# Designing a minibinder against an SCP domain-containing protein

The target is an SCP domain-containing protein from Hyphomicrobiales.

Target sequence: MFNAHPNRFFALALLALTLASCAQGPAFQEPALYTNLNQDGVTVNPQEALSIINSYRRNNGLNALTLDSKLAAAAQEQADAMAAADKVSHSLTRNQTLKKRLDRANYDAAIAAENISAGYWTLAEAFSGWRDSKGHNANMLRKGVTQMGIATQFRGNAKYKVFWALVLAKPAEPRPAQPLSQTRPSALFAQ

Starting binder: METMTKEEFEEMLKFFEFIAKRRGKEFKKPKLKDFLKFKKELKAKGVSSDEISIEFFYKYSKKKK

This is the structural model for those sequences.
């Protein structure tokens, strides 16, 4: 009785493992551009976001950007706030304006712009949605910006599920000590 | 007086149809006038311009029968 099944069971297990390996083949992984962010603990890949935005900027004759950790922190604060409120707004309160978020992140901007959205589950969707919106597109193609940060937040019980913030900026030059009579124009903030 | 062209609207429809299909849904393609009316109504209710596009997607993205 016991010996009647060991070889057949072992052969079936080995065949199932072999078929599973053949059926899977080389792992076909979706590019990070299509990673589904509508799930807990999954966030946008900032290097993939940088790649698609820099390709887009290059095709429009613009300089490449670099990732900046302070801009990422400002973007993350925004994505978290929108997820907590289940609402899309550049400033959910007067203390959460882009300028104030940058100040808290210790980023002194000469130029800053922000794209927000929600309800897109992949980087490809968010980028395409921004490109197809005049204001958002203008921000991605903003002349003079040199750095970016991007963040997402997932909230499973929210209407929108996935909340997005992209911040593009140029840091302010250190102010010369001497020409204090020249007022620096307010940083250019676009939303 | 919205400035969106018919071509821009058709690209938005193609984009939303693509998203709906990937989610196993059907996007019921409204006309430009329906979008402009929807946008005006949501703006009057204080809905941000950043929410309007995704709200439009949700309104016209329906479960397949």
């Amino acid at each position: 009785m016991f010996n009647a099944h060991p070889n057949r069971f072992f052969a079936l297990a080995l065949l199932a493992l072999t078929l599973a390996s053949c059926a899977q083949g080389p792992a076909f992984q979706e590019p990070a551009l299509y990673t589904n962010l509508n799930q807990d603990g999954v966030t946008v890949n900032p290097q993939e976001a940088l790649s698609i935005i820099n390709s887009y900027r290059r095709n429009n004759g613009l300089n490449a950007l670099t990732l900046d950790s302070k801009l990422a922190a400002a973007a993350q604060e925004q994505a978290d706030a929108m997820a907590a409120a289940d609402k899309v707004s550049h400033s959910l309160t007067r203390n959460q304006t882009l300028k104030k978020r940058l100040d808290r992140a210790n980023y002194d901007a000469a130029i800053a712009a922000e794209n927000i959205s929600a309800g897109y589950w992949t980087l490809a969707e968010a980028f395409s949605g921004w490109r197809d919106s005049k204001g958002h597109n203008a921000n991605m193609l903003r002349k003079g910006v040199t750095q970016m940060g991007i963040a997402t937040q997932f909230r499973g019980n929210a209407k929108y599920k996935v909340f997005w913030a992209l911040v593009l900026a140029k840091p302010a030059e250190p102010r010369p000590a001497q020409p204090l009579s020249q007022t620096r124009p307010s940083a250019l903030f676009a939303q | 007086m919205e400035t969106m062209t018919k071509e821009e609207f058709e690209e938005m429809l193609k984009f939303f149809e693509f998203i709906a299909k990937r989610r196993g849904k059907e996007f019921k393609k409204p006309k430009l006038k329906d979008f402009l009316k929807f946008k005006k109504e949501l703006k009057a209710k204080g809905v941000s311009s950043d929410e309007i596009s995704i709200e439009f997607f949700y309104k016209y993205s329906k479960k397949k029968k």

All structures and binding effects here are predicted by computation, not measured in a laboratory.

## 1. F15Y and F16Y

What happens when F15Y and F16Y add hydroxyls to the binder's first helix? Predicted binding is far weaker than for the starting design, which remains the baseline. F15 rested against target Y120, E125, S128 and G129, while F16 only grazed Y120. The mutant has no reliable placement, and either mutation could be responsible.

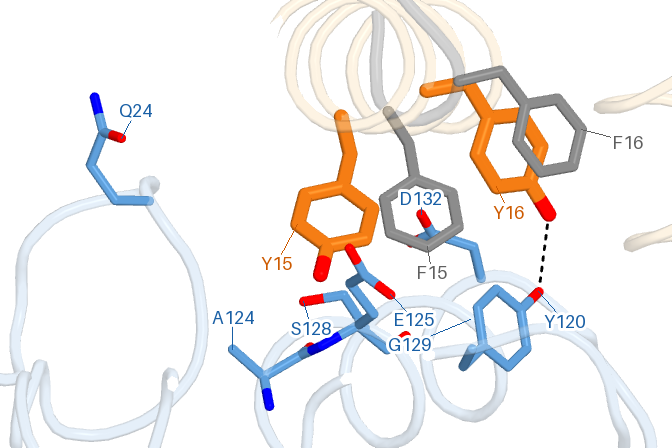
F15Y and F16Y near target Y120, E125 and S128, with old side chains gray, new ones orange and target residues blue. Dashes in these pictures mark polar contacts in a single prediction; the description keeps to bonds found in a majority of the models.

## 2. E11W and I54V

How does E11W in helix 1 fare alongside I54V in helix 3? Predicted affinity is lower, so neither stays. Position 11 trades a faint touch on target D132 for packing against H5 and P6. The shorter valine keeps target Y160 but loses G119 and Y120, a plausible cost.

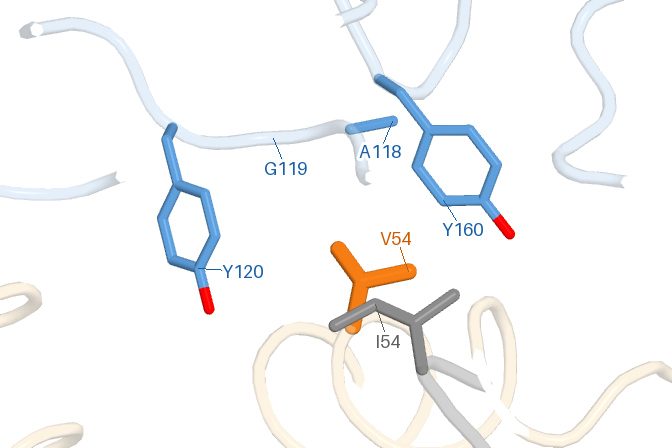
I54V beside target G119, Y120 and Y160.

## 3. R23M

Can methionine replace arginine in helix 1 through R23M? The modelled interface deteriorates sharply, and the baseline stands. R23 hydrogen-bonded to the target's G119 backbone, lay against W121 and formed a salt bridge with E125. Methionine can supply neither polar interaction, which may explain why the mutant finds no convincing pose.

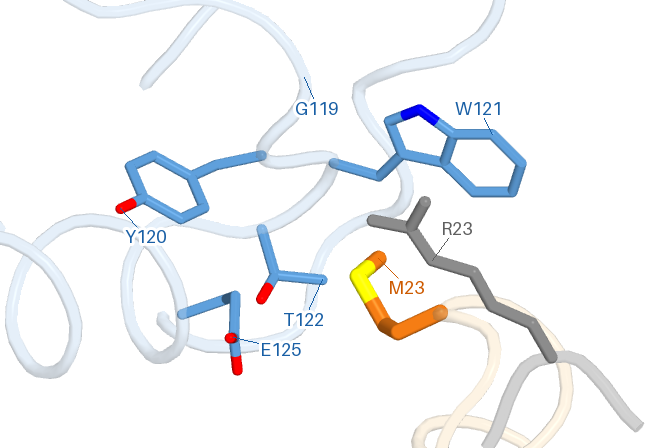
R23M near target G119, W121 and E125.

## 4. R23N and E55V

What about R23N together with E55V in helix 3? This mutant is predicted to bind far more weakly and is dropped. Its position on the target is uncertain. Both mutations remove charged partners: R23 paired with target E125, and E55 paired with K159 while also packing against and hydrogen-bonding to Y160.

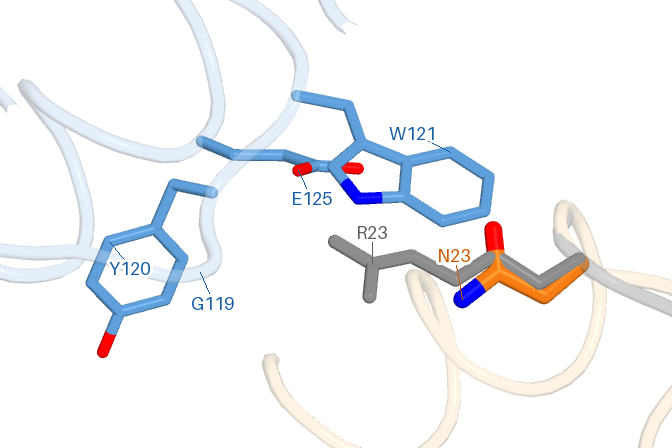
R23N, overlaid on the earlier design's pose, near target G119, W121 and E125.

## 5. I19M

Does I19M, an exchange of hydrophobic residues in helix 1, matter? Predicted affinity is higher, making this the new baseline. Both side chains lie against target Y120 and E125, so the contacts alone do not explain the gain. Flexible, unbranched methionine may simply fit better.

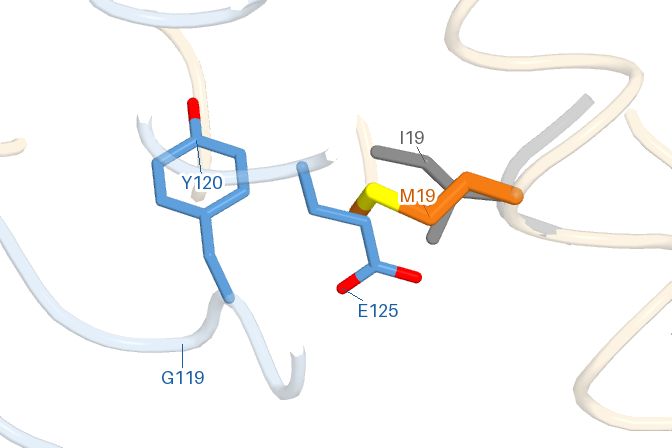
I19M beside target Y120 and E125.

## 6. D50N and S53D

What if D50N and S53D move a negative charge along helix 3? Predicted binding is weaker, and both are discarded. N50 keeps the hydrogen bond to target H136, but D53 loses serine's slight contact with Y120. The binder shifts, and its E51 loses a hydrogen bond to target Y160.

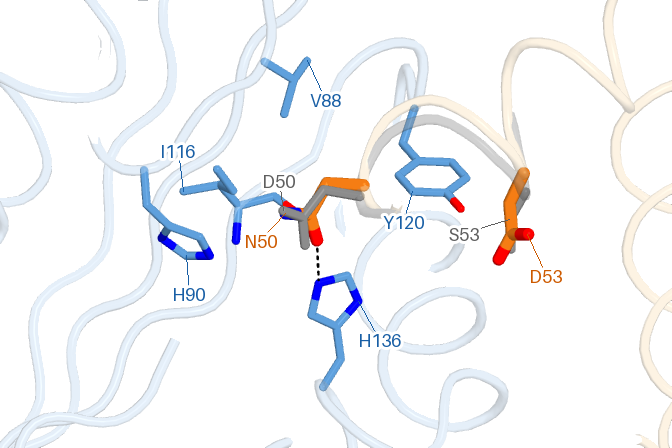
D50N and S53D near target V88, Y120 and H136.

## 7. S48V and E55I

How do two greasier residues fare, S48V in a loop and E55I in helix 3? The modelled interface deteriorates, leaving the baseline in place. V48 packs against target V88, but I55 gives up the K159 salt bridge and only brushes Y160. Binder E51 also loses its hydrogen bond to the target's V88 backbone. New polar contacts elsewhere apparently cannot compensate.

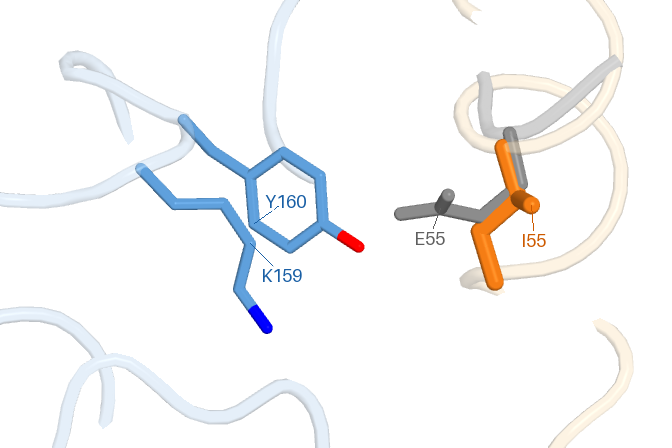
E55I beside target K159 and Y160.

## 8. E55D

What does shortening that acid with E55D do? Predicted affinity is about the same, and the baseline is unchanged. Aspartate preserves the interactions with target K159 and Y160, suggesting that either acid serves. Nearby, binder E51 loses its hydrogen bond to target Y160, and binder I54 its packing against Y120.

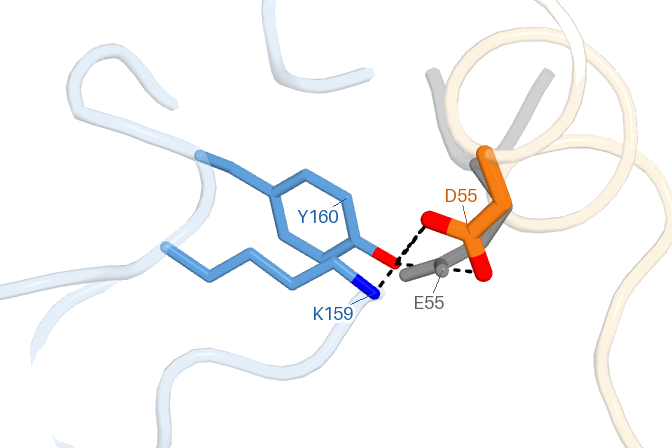
E55D beside target K159 and Y160.

## 9. F15R and E55D

And if E55D comes with F15R in helix 1? The mutant is predicted to bind more tightly, and both mutations enter the baseline. R15 still lies against target S128 and G129, leaves E125, and adds a hydrogen bond to Y120 and a salt bridge with D132. Binder F18 and R22 now meet target Y34. Since E55D alone made little difference, arginine probably drives the gain.

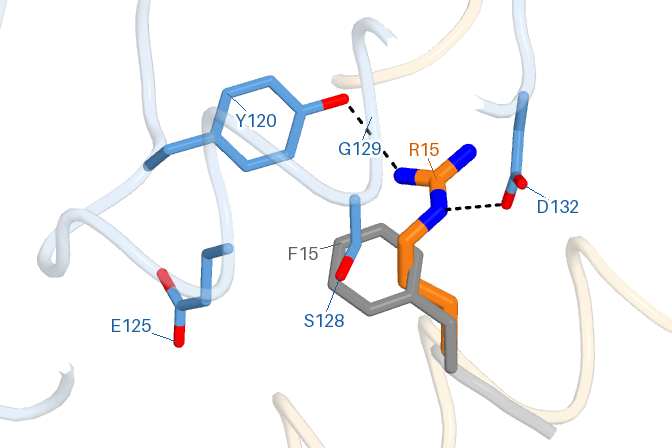
F15R near target Y120, S128, G129 and D132.

## 10. F18E and S53L

What follows from F18E in helix 1 and S53L in helix 3? Predicted affinity is lower, so neither is kept. L53 reaches target D132, an unpromising partner for a hydrocarbon. Binder positions 18 and 22 both lose target Y34, and binder R15 loses its hydrogen bond to Y120. The two mutations' effects cannot be separated.

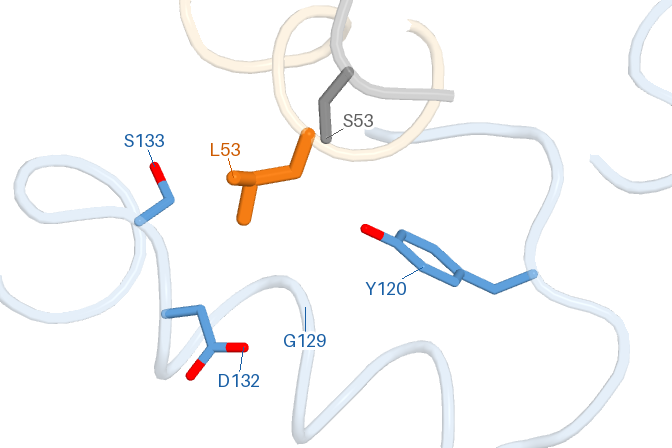
S53L near target Y120 and D132.

## 11. Y58F

Does it matter if Y58F removes a hydroxyl from helix 3? Predicted binding hardly changes, and the baseline keeps tyrosine. Either ring rests against target K159 and Y160, so the hydroxyl seems dispensable. Binder F18 loses touch with target Y34 at no evident cost.

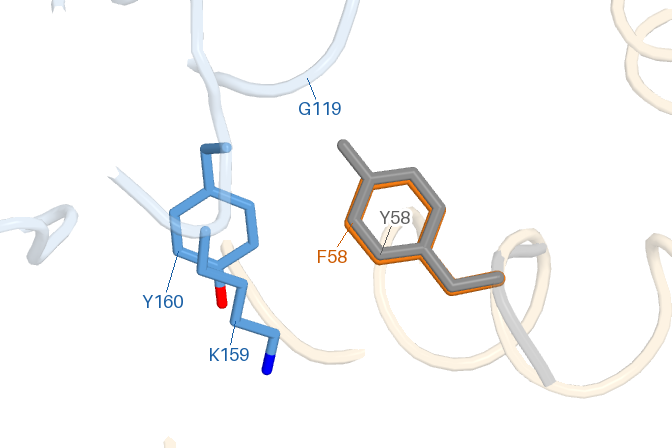
Y58F beside target K159 and Y160.

## 12. E8Q and M19F

How does helix 1 respond to E8Q and M19F? Predicted affinity is much lower, and the pair is set aside. Q8 loses a marginal contact with target K134. F19 still meets target Y120 and E125, but the binder shifts and its R15 no longer hydrogen-bonds to Y120. The rigid ring may fit poorly, though E8Q could contribute.

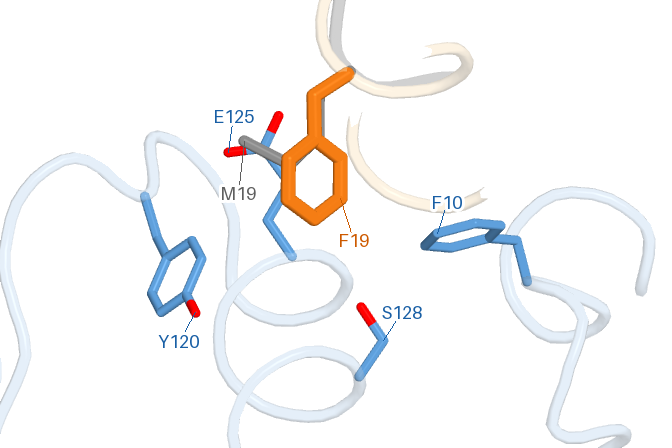
M19F beside target Y120 and E125.

## 13. K43E and I54M

What comes of K43E in helix 2 with I54M in helix 3? The modelled interface improves, and both join the baseline. Position 43 makes no lasting target contact before or after. M54, like isoleucine, lies against target G119, Y120 and Y160, while binder R15 trades its Y120 hydrogen bond for packing against D132. Methionine may fit better, but the contacts do not settle which mutation helps.

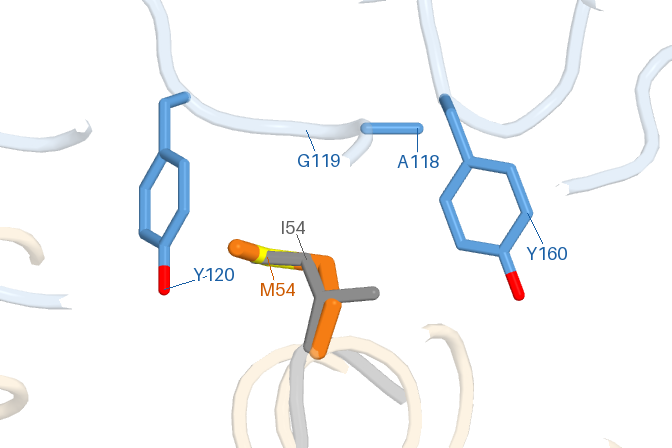
I54M beside target G119, Y120 and Y160.

## 14. E8R and R15L

What if helix 1 takes E8R and R15L together? Predicted affinity is essentially unchanged, so the baseline stays. That is surprising, because the salt bridges from binder E8 to target K134 and from binder R15 to target D132 both disappear. L15 retains only S128, and R8 skims D132, S133 and K134. Those bridges may be less important than they look.

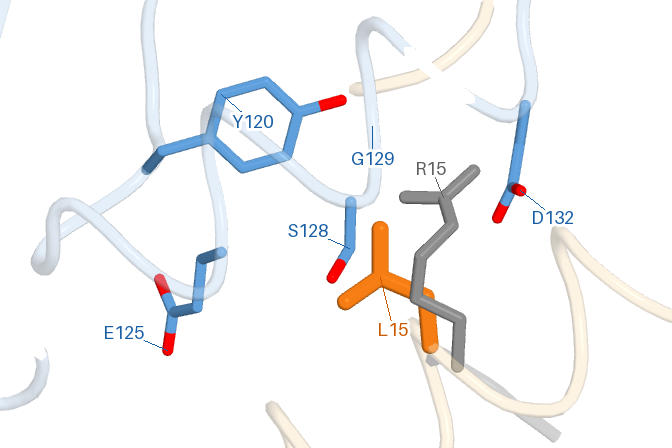
R15L near target S128, G129 and D132.

## 15. R23N

What does R23N do on its own? Predicted binding is far weaker, and arginine stays. Asparagine still touches target W121 but loses the G119 backbone hydrogen bond and the E125 salt bridge. Polarity without arginine's reach and charge appears insufficient.

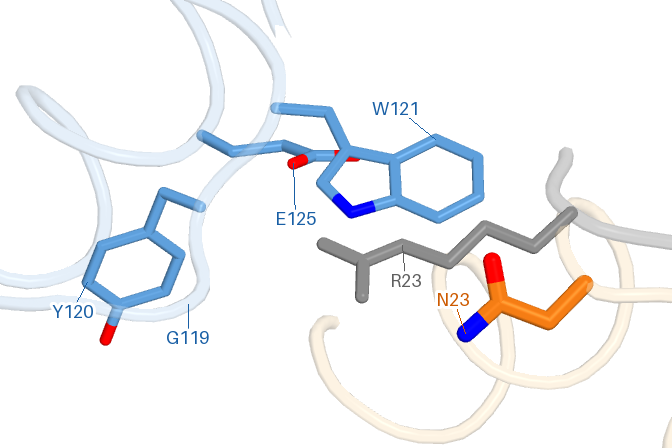
R23N near target G119, W121 and E125.

## 16. R23E and D50A

How does a charge reversal, R23E, fare with D50A? The mutant is predicted to bind more weakly and is not retained. E23 keeps only target W121, and A50 loses the hydrogen bond to H136. The binder shifts, and its R22 now packs against target W121 and pairs with E125. This substitute arginine may explain why the loss is smaller than with R23N.

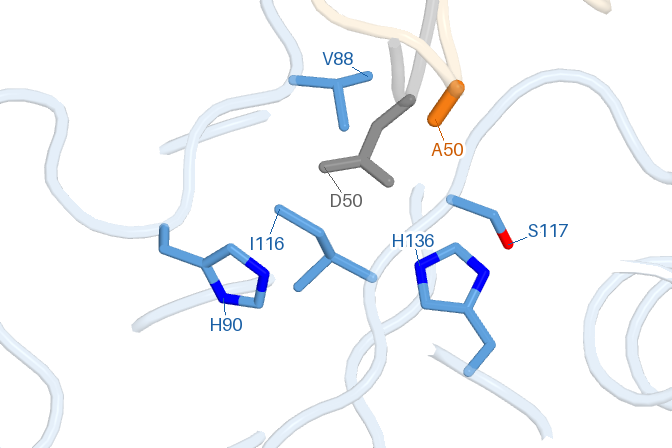
D50A near target V88 and H136.

## 17. R23H and Y58E

What about R23H combined with Y58E? The modelled interface deteriorates severely, so the baseline holds. No dependable pose emerges. Histidine is shorter than arginine and mostly neutral, probably a poor partner for target E125, while glutamate removes the ring that lay against target K159 and Y160. Either change could contribute.

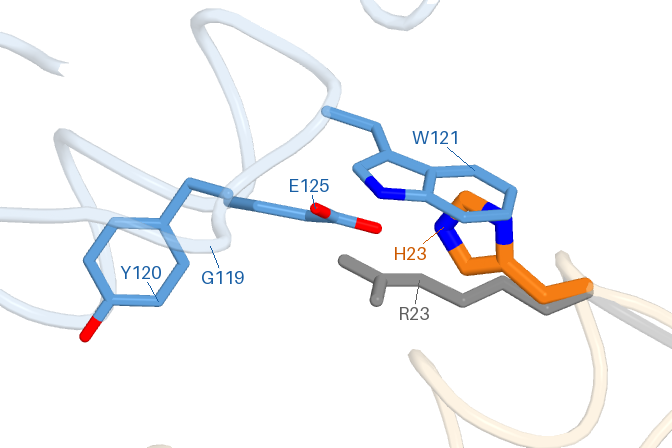
R23H, overlaid on the earlier design's pose, near target G119, W121 and E125.

## What the target wants from a binder

The best design is mutant 13, carrying F15R, I19M, K43E, I54M and E55D. Its modelled interface is confident, and its predicted binding is far stronger than the starting design's.

Final binder: METMTKEEFEEMLKRFEFMAKRRGKEFKKPKLKDFLKFKKELEAKGVSSDEISMDFFYKYSKKKK

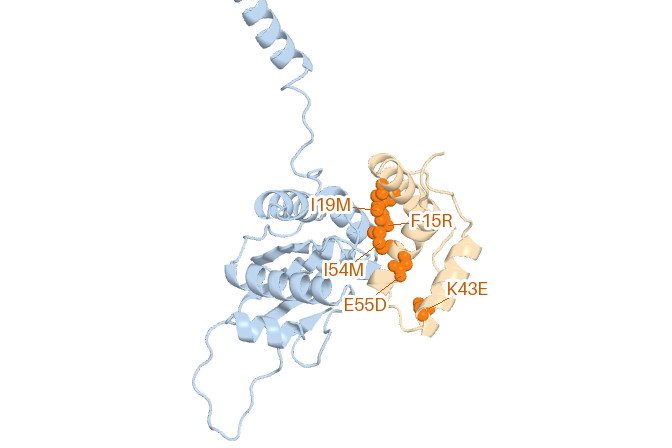
The final complex, with the target pale blue, the binder pale orange and side chains that differ from the start as orange spheres.

Above all, the predictions favor arginine at binder position 23, joining the target's G119 backbone, W121 and E125. Every mutant that replaces it fares worse. They favor methionine at 19, against target Y120 and E125, and probably at 54, against G119, Y120 and Y160. Arginine at 15 suits target D132, although leucine is tolerated alongside E8R.

Along binder helix 3, the predictions favor an acid of either length at 55 for target K159 and Y160, with tyrosine or phenylalanine at 58. Binder D50, hydrogen-bonded to target H136, and binder S48 and E51, hydrogen-bonded to the V88 backbone, are worth keeping, though none is tested alone.

On the less certain evidence of paired mutations, the predictions discourage tyrosines at 15 and 16 together, phenylalanine at 19, valine at 54 and hydrophobic replacements at 55.